Target, large ribosomal subunit protein uL29 from a Nitrospinota bacterium: MKMTEVRELAAAELEEKERELRTELFNLKFRKASGQLDNTAQIRNIRRDLARFVHSKNERWGQAADASSEEN

Starting design, a 75-residue minibinder: SPSVEEVEIRLVREDLERAQQMLRPAQQQLRRLRRSGGPDSPEYKQQLQTVRAIKKMIRDYRRELRELEAALAAQ

Folding the sequences together gives this model.
């Protein structure tokens, strides 16, 4: 299996991970709103980390062809 | 490509839309539980808390969105 195939699998896994984190964040916000969770700082930190994750993923996608040449 | 701040705004906007889409079905379930168990039933009271939580989420998301958009505009 070549690096190109690994990158394609990694991209799909990153999309799935993003979806999972978004679902977790939404559920945590719901639990907070219902009085079951009191940690506001945790929720905001997770949202910021998710935004950084998505931003880094977008940077990689915007440079995928060039990044492949440079990374090897 | 969008900045980290622009991504954060998008994430909040999408979650606001999701919460808004949950509200009507939750209100419909609340009415059904009132009919089946009455307003004093534990199931009805729990669902009322669920509807209130969704409404609070919507208010909080709208405030957060305005704050994030204002912070981005000040840059």
């Amino acid at each position: 299996m070549k690096m190109t195939e690994v990158r394609e699998l990694a991209a799909a896994e990153l999309e799935e991970k993003e979806r999972e984190l978004r679902t977790e964040l939404f559920n945590l916000k719901f639990r907070k709103a219902s009085g079951q969770l009191d940690n506001t700082a945790q929720i905001r930190n997770i949202r910021r980390d998710l935004a950084r994750f998505v931003h880094s993923k977008n940077e990689r996608w915007g440079q995928a062809a060039d990044a492949s040449s440079e990374e090897n | 490509s969008p900045s980290v701040e622009e991504v954060e705004i998008r994430l909040v906007r999408e979650d606001l839309e999701r919460a808004q889409q949950m509200l009507r079905p939750a209100q419909q379930q609340l009415r059904r539980l009132r009919r089946s168990g009455g307003p004093d039933s534990p199931e009805y009271k729990q669902q009322l808390q669920t509807v209130r939580a969704i409404k609070k989420m919507i208010r909080d998301y709208r405030r957060e969105l305005r704050e994030l958009e204002a912070a981005l505009a000040a840059q």

The site lay on the target's helices. It combined a nonpolar patch at L50, A51 and V54, an aromatic pair at F26 and F30, and basic residues including R22, K29, R47 and R48. The binder's first helix ran from the nonpolar patch to F26, while its second covered K29, F30 and A33.

Nothing was measured in a laboratory: all structures were predicted, and every effect was judged by computation. Each candidate carried mutations in the binder and was compared with the parent, the best design up to that point.

## Candidate 1: L11I, I54V

L11I with I54V was favored by the calculation. Leucine at position 11 had packed against target R22, L50 and A51; isoleucine kept only the nonpolar L50 and A51, which suit an aliphatic side chain. Binder position 54 grazed target F30 before and after. These contacts did not explain the gain, and both mutations were carried forward.

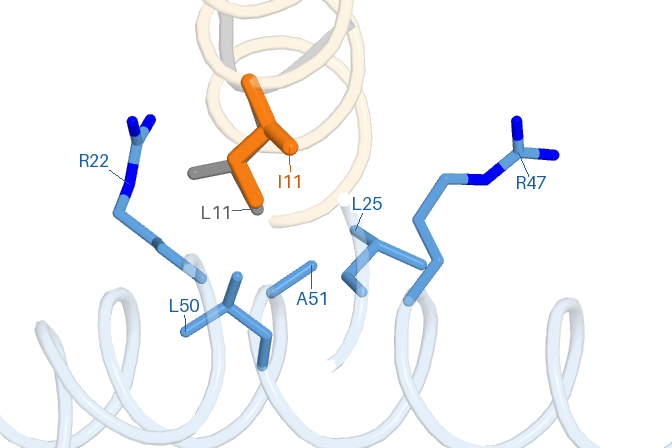
L11I near target R22, L50 and A51, with the old side chain gray, the new one orange and target residues blue. Here and below, any dashes link polar atoms that lie close in one sampled model; the text goes by what most predictions agree on, which may be fewer bonds.

## Candidate 2: A19S

A19S left the ranking essentially unchanged. Alanine and serine both only brushed target F26, so the added hydroxyl probably had little to gain or disturb. The parent was retained.

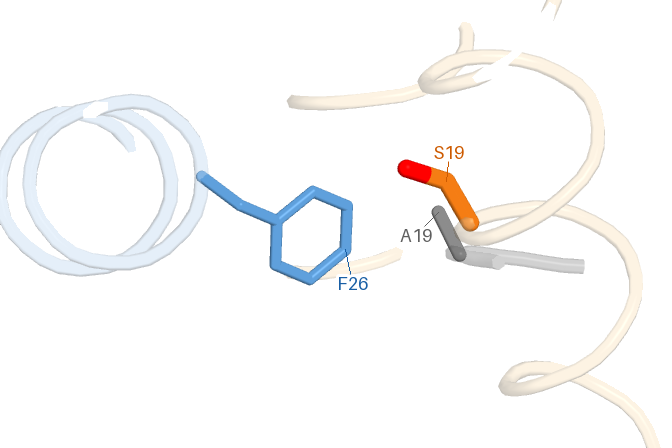
A19S beside target F26.

## Candidate 3: E8K, D15V

Together, E8K and D15V were predicted to diminish binding and were discarded. Binder E8 had formed a salt bridge with target R47 and packed on A51. Lysine instead lay against target R22, placing like charges together, while valine at position 15 kept the contact with F26. The binder shifted, pulling its V4 off target A51 and H55. Losing acidic groups on a basic surface was a plausible cause.

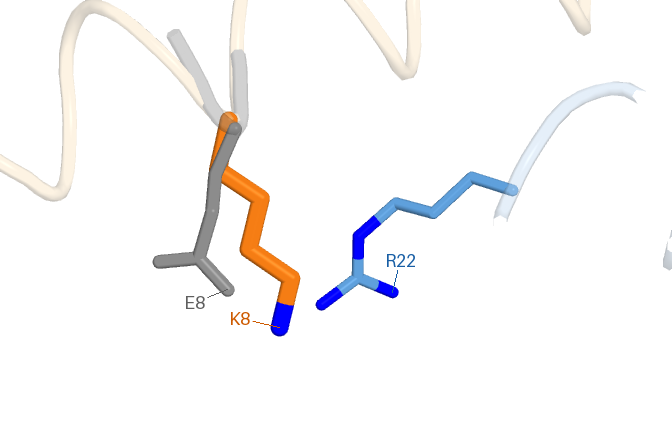
E8K and target R22, with the old binder laid onto the new pose.

## Candidate 4: V4L, I11F

The candidate carrying V4L and I11F ranked far worse and was dropped. Binder V4 had rested on target A51 and H55, whereas leucine hardly reached A51. At position 11, phenylalanine left target L50 and A51 for E18, R22 and V54. The pose moved, and binder E8 lost its salt bridge to target R47. The space over alanine may have been too shallow for one or both larger side chains.

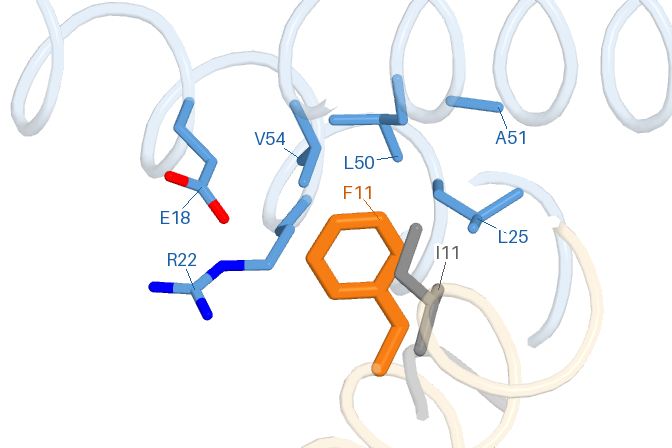
I11F among target E18, R22, L50, A51 and V54.

## Candidate 5: V7I

The predicted effect of V7I was positive. Isoleucine preserved valine's packing on target A51 and V54, and also reached H55. Its extra carbon may have improved the fit in this particular parent while keeping the branched, nonpolar character. This candidate became the parent.

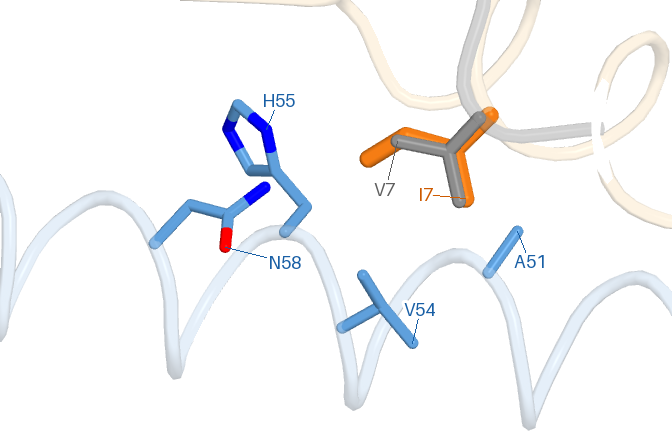
V7I against target A51, V54 and H55.

## Candidate 6: E8D, A53D

Predicted affinity was much lower with E8D and A53D, and neither was kept. Binder E8 had bridged to target R47 and R48, but the shorter aspartate held no stable contact, suggesting that reach mattered as well as charge. Binder A53 had nestled against target F30, A33 and S34. Aspartate there lost A33 and put a charge beside an aromatic ring, where giving up water is costly. Either mutation could have been responsible.

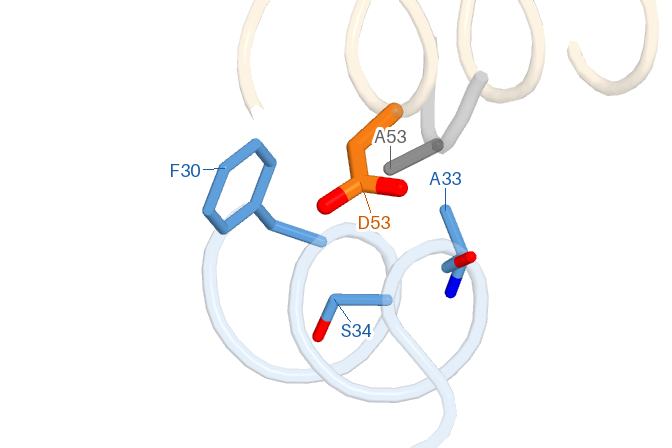
A53D beside target F30, A33 and S34.

## Candidate 7: P2Y, M57Y, Y61F

The calculation strongly disfavored P2Y, M57Y and Y61F in combination, so the parent stood. Binder M57 had spanned target F26, K29 and F30, but tyrosine contacted only K29. Phenylalanine at position 61 also lost F26, as did binder D15, while position 2 remained marginal. The binder had thus withdrawn from much of the aromatic pair, perhaps because a rigid ring could not follow methionine's flexible path.

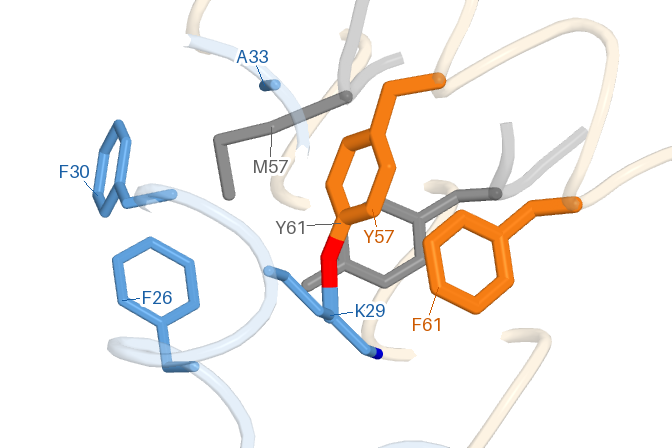
M57Y and Y61F near target F26, K29 and F30.

## Candidate 8: E5A, I11H, L68V

E5A, I11H and L68V had a large negative predicted effect and were set aside. Alanine removed the salt bridge from binder position 5 to target R48, and valine lost the light touch of position 68 on R47. At position 11, histidine kept target R22 but abandoned L50 and A51. A polar ring probably suited that patch poorly, although its effect was not isolated.

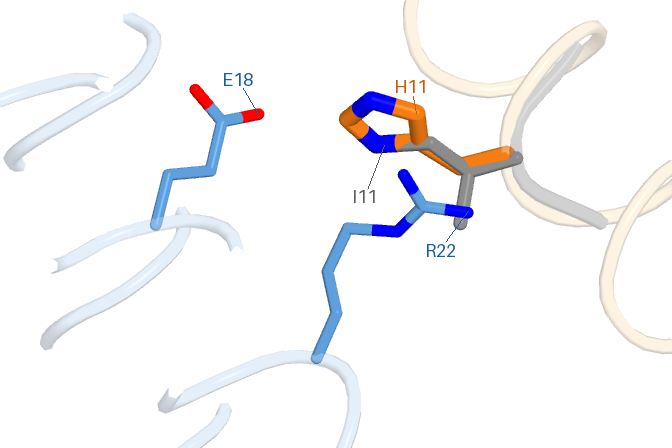
I11H near target E18 and R22, with the old binder laid onto the new pose.

## Candidate 9: R10Q

R10Q made no clear difference to predicted binding. Neither arginine nor glutamine engaged the target consistently, which would explain why the charge was dispensable. The mutation was not adopted here.

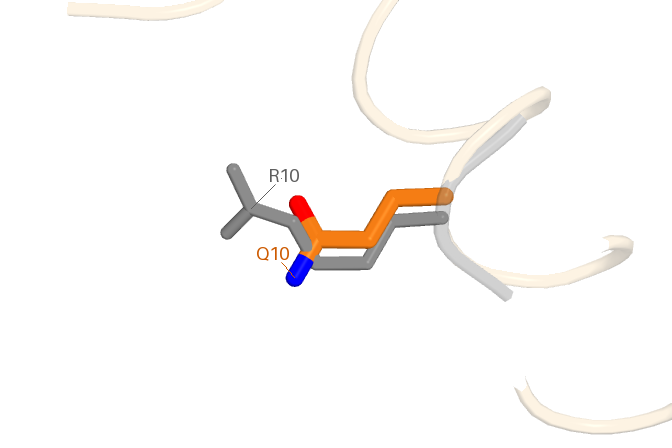
R10Q, with no target residue close enough to be drawn.

## Candidate 10: P2V, R18I, A19D

With P2V, R18I and A19D, the design ranked about level with the parent, which was kept. Aspartate at position 19 gained a salt bridge to target K29, but isoleucine at 18 gave up arginine's packing on F26. Position 2 still only skimmed target H55, and binder E5 lost its bridge to R48. Gains and losses may have cancelled.

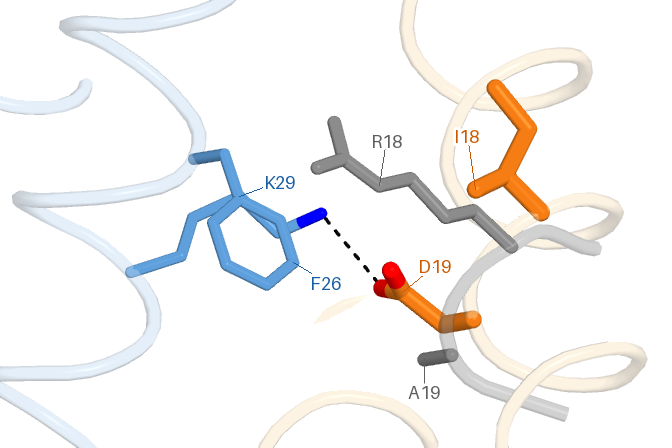
A19D and R18I near target F26 and K29.

## Candidate 11: R10Q, E14D, Y61N

R10Q, E14D and Y61N were jointly predicted to boost binding, and all were carried forward. Binder Y61 had packed on target F26 and K29; the smaller asparagine hydrogen-bonded to K29 instead. Binder D15 switched its salt bridge from target R22 to K29, while the shortened acid at position 14 still paired with R22. Position 10 stayed clear of the target. Since R10Q alone had been neutral, the gain probably involved the other mutations, possibly through better polar partners for the lysine.

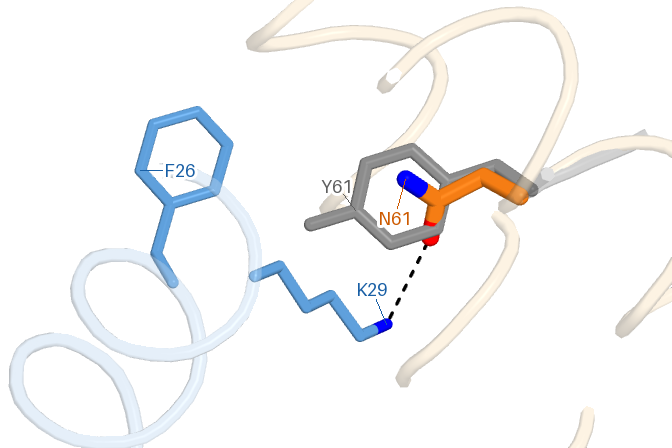
Y61N beside target F26 and K29.

## Candidate 12: D15E, E64K

The calculation was indifferent to D15E with E64K, and the parent remained. Glutamate at position 15 packed on target L25 as well as F26 and K29, but lost the salt bridge. Binder E64 had bridged to target K29 and R47, whereas lysine brought a like charge close to R47. The contacts did not explain why this apparent electrostatic penalty was tolerated.

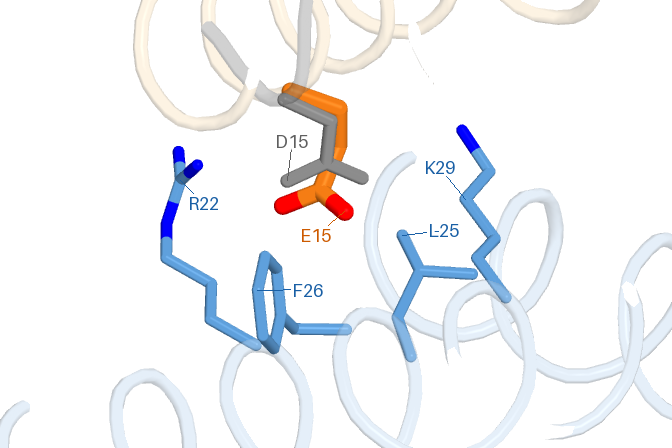
D15E near target L25, F26 and K29.

## Candidate 13: V12T, D15E, M57Q

Predicted affinity held steady with V12T, D15E and M57Q, none of which was retained. Position 12 stayed at the fringe, and D15E again traded its salt bridge to target K29 for packing on L25. Glutamine at position 57 reproduced methionine's contacts with target F26, K29 and F30. Given the earlier tyrosine, a slender, flexible shape seemed more important there than strict hydrophobicity.

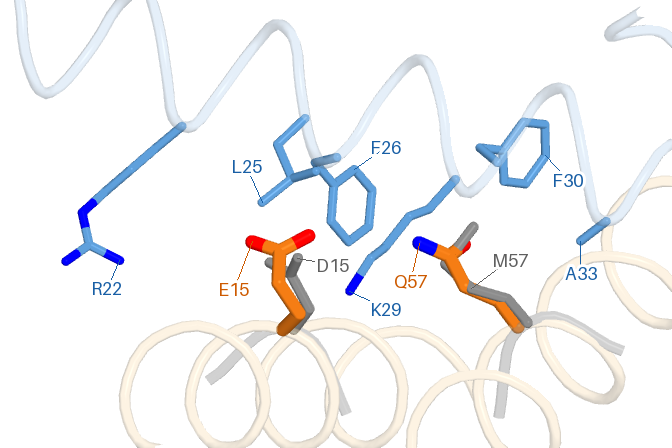
M57Q and D15E around target L25, F26, K29 and F30.

## Candidate 14: Q10M, I11L, P25G

Q10M, I11L and P25G were neutral as a group and were not taken up. Binder positions 10 and 25 had no lasting target contact in either form. Leucine at position 11 kept target L50 and A51 and added R22, suggesting that either aliphatic isomer could serve this patch.

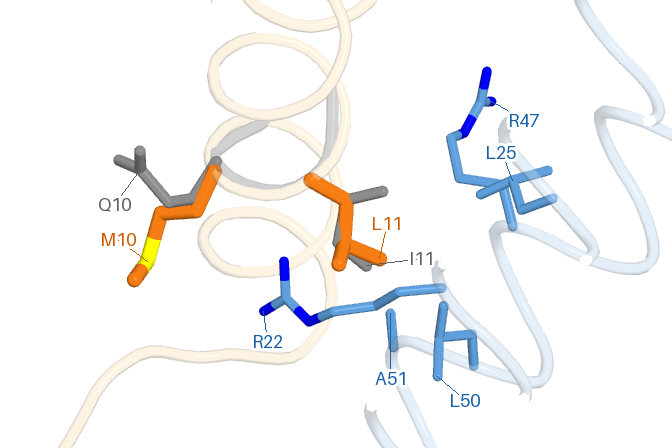
I11L and Q10M near target R22, L50 and A51.

## Candidate 15: S3A, M22S

The ranking scarcely moved for S3A with M22S, leaving the parent in place. Binder position 3 lost a glancing contact with target H55, and serine at 22 was too short to keep methionine's packing on F26. Binder T50 gained contact with target F30, which may have compensated, or the lost packing may simply have been peripheral.

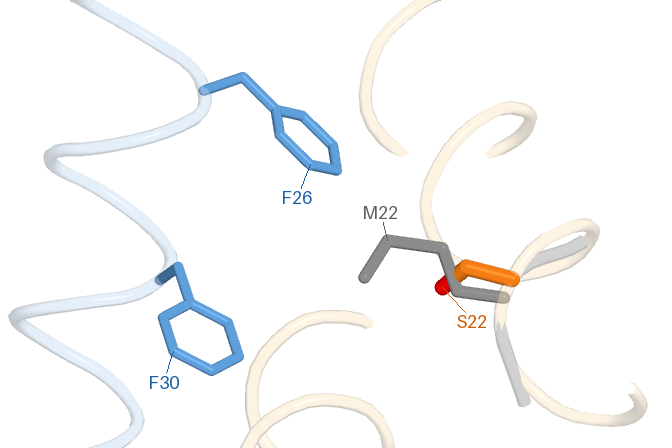
M22S near target F26 and F30.

## Candidate 16: I7V

The reversion I7V had no clear predicted effect, and isoleucine stayed. Valine kept target A51 and V54 but lost H55, which instead gained a backbone hydrogen bond with binder P2. The earlier advantage of isoleucine therefore appeared to depend on the surrounding design.

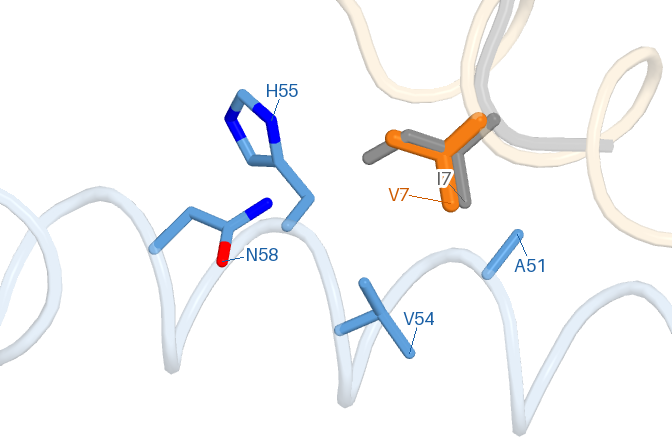
I7V against target A51, V54 and H55.

## Candidate 17: E8R, I11L

E8R with I11L was heavily disfavored by the calculation and was discarded. Arginine at position 8 still packed on target A51 but forfeited the salt bridges to R47 and R48. Leucine at 11 preserved the L50 and A51 contacts and had been tolerated in candidate 14, making the charge reversal the likelier cause.

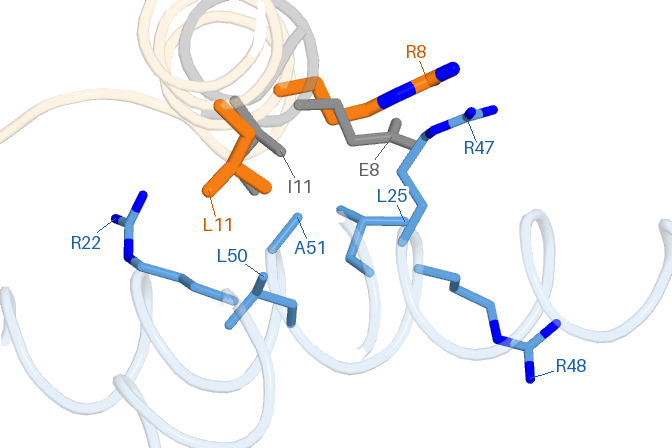
I11L and E8R near target R47, R48, L50 and A51.

## Candidate 18: N61E, E64D

N61E with E64D ranked neither better nor worse, so the parent was kept. Glutamate at position 61 replaced the hydrogen bond to target K29 with a salt bridge. Aspartate at 64 lost K29 but still paired with R47. Both basic residues thus kept an acidic partner, which may explain the even result.

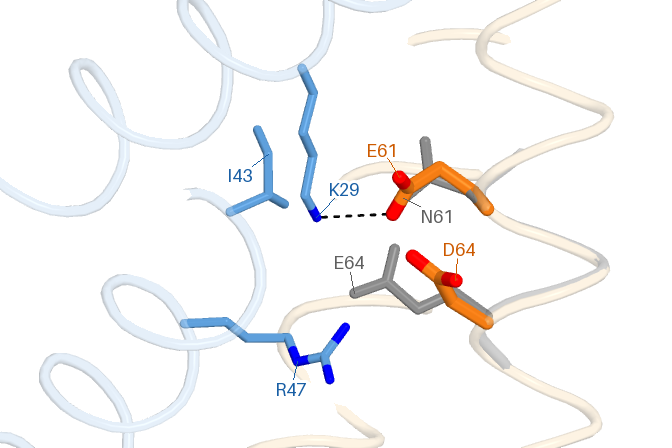
E64D and N61E beside target K29 and R47.

## The final design

Candidate 11 was the best overall, ranking far better than the start with a confidently predicted interface. It carried V7I, R10Q, L11I, E14D, I54V and Y61N.

Final sequence: SPSVEEIEIQIVRDDLERAQQMLRPAQQQLRRLRRSGGPDSPEYKQQLQTVRAVKKMIRDNRRELRELEAALAAQ

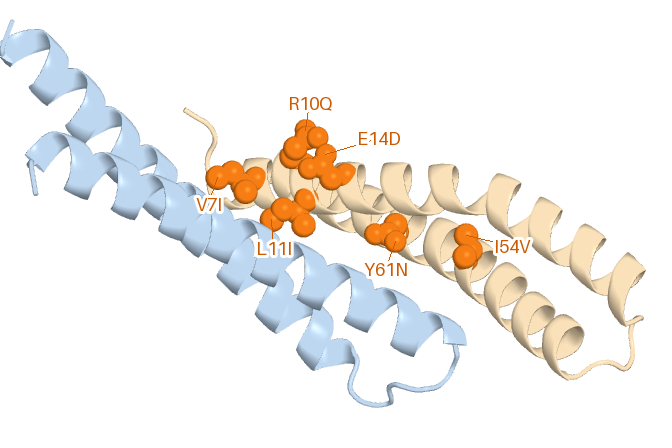
The final complex, with the target pale blue, the binder pale orange and side chains that differ from the start as orange spheres.

The predictions favored compact aliphatic side chains over target L50, A51, V54 and H55: valine at binder position 4, isoleucine or valine at 7, and isoleucine or leucine at 11. Against the target's aromatic pair and its neighbors, they favored alanine at binder position 53 and a flexible methionine or glutamine at 57.

Among the charges, the best case was for glutamate at binder position 8, reaching target R47 and R48; every candidate that replaced it ranked worse. In the final design, binder D14 paired with target R22, and binder D15, N61 and E64 surrounded K29, although that network tolerated substitution.

The changes to avoid, each seen only alongside other mutations, were a basic or shortened residue at binder position 8, a ring at 11 or 57, a charge at 53 and possibly extra bulk at 4.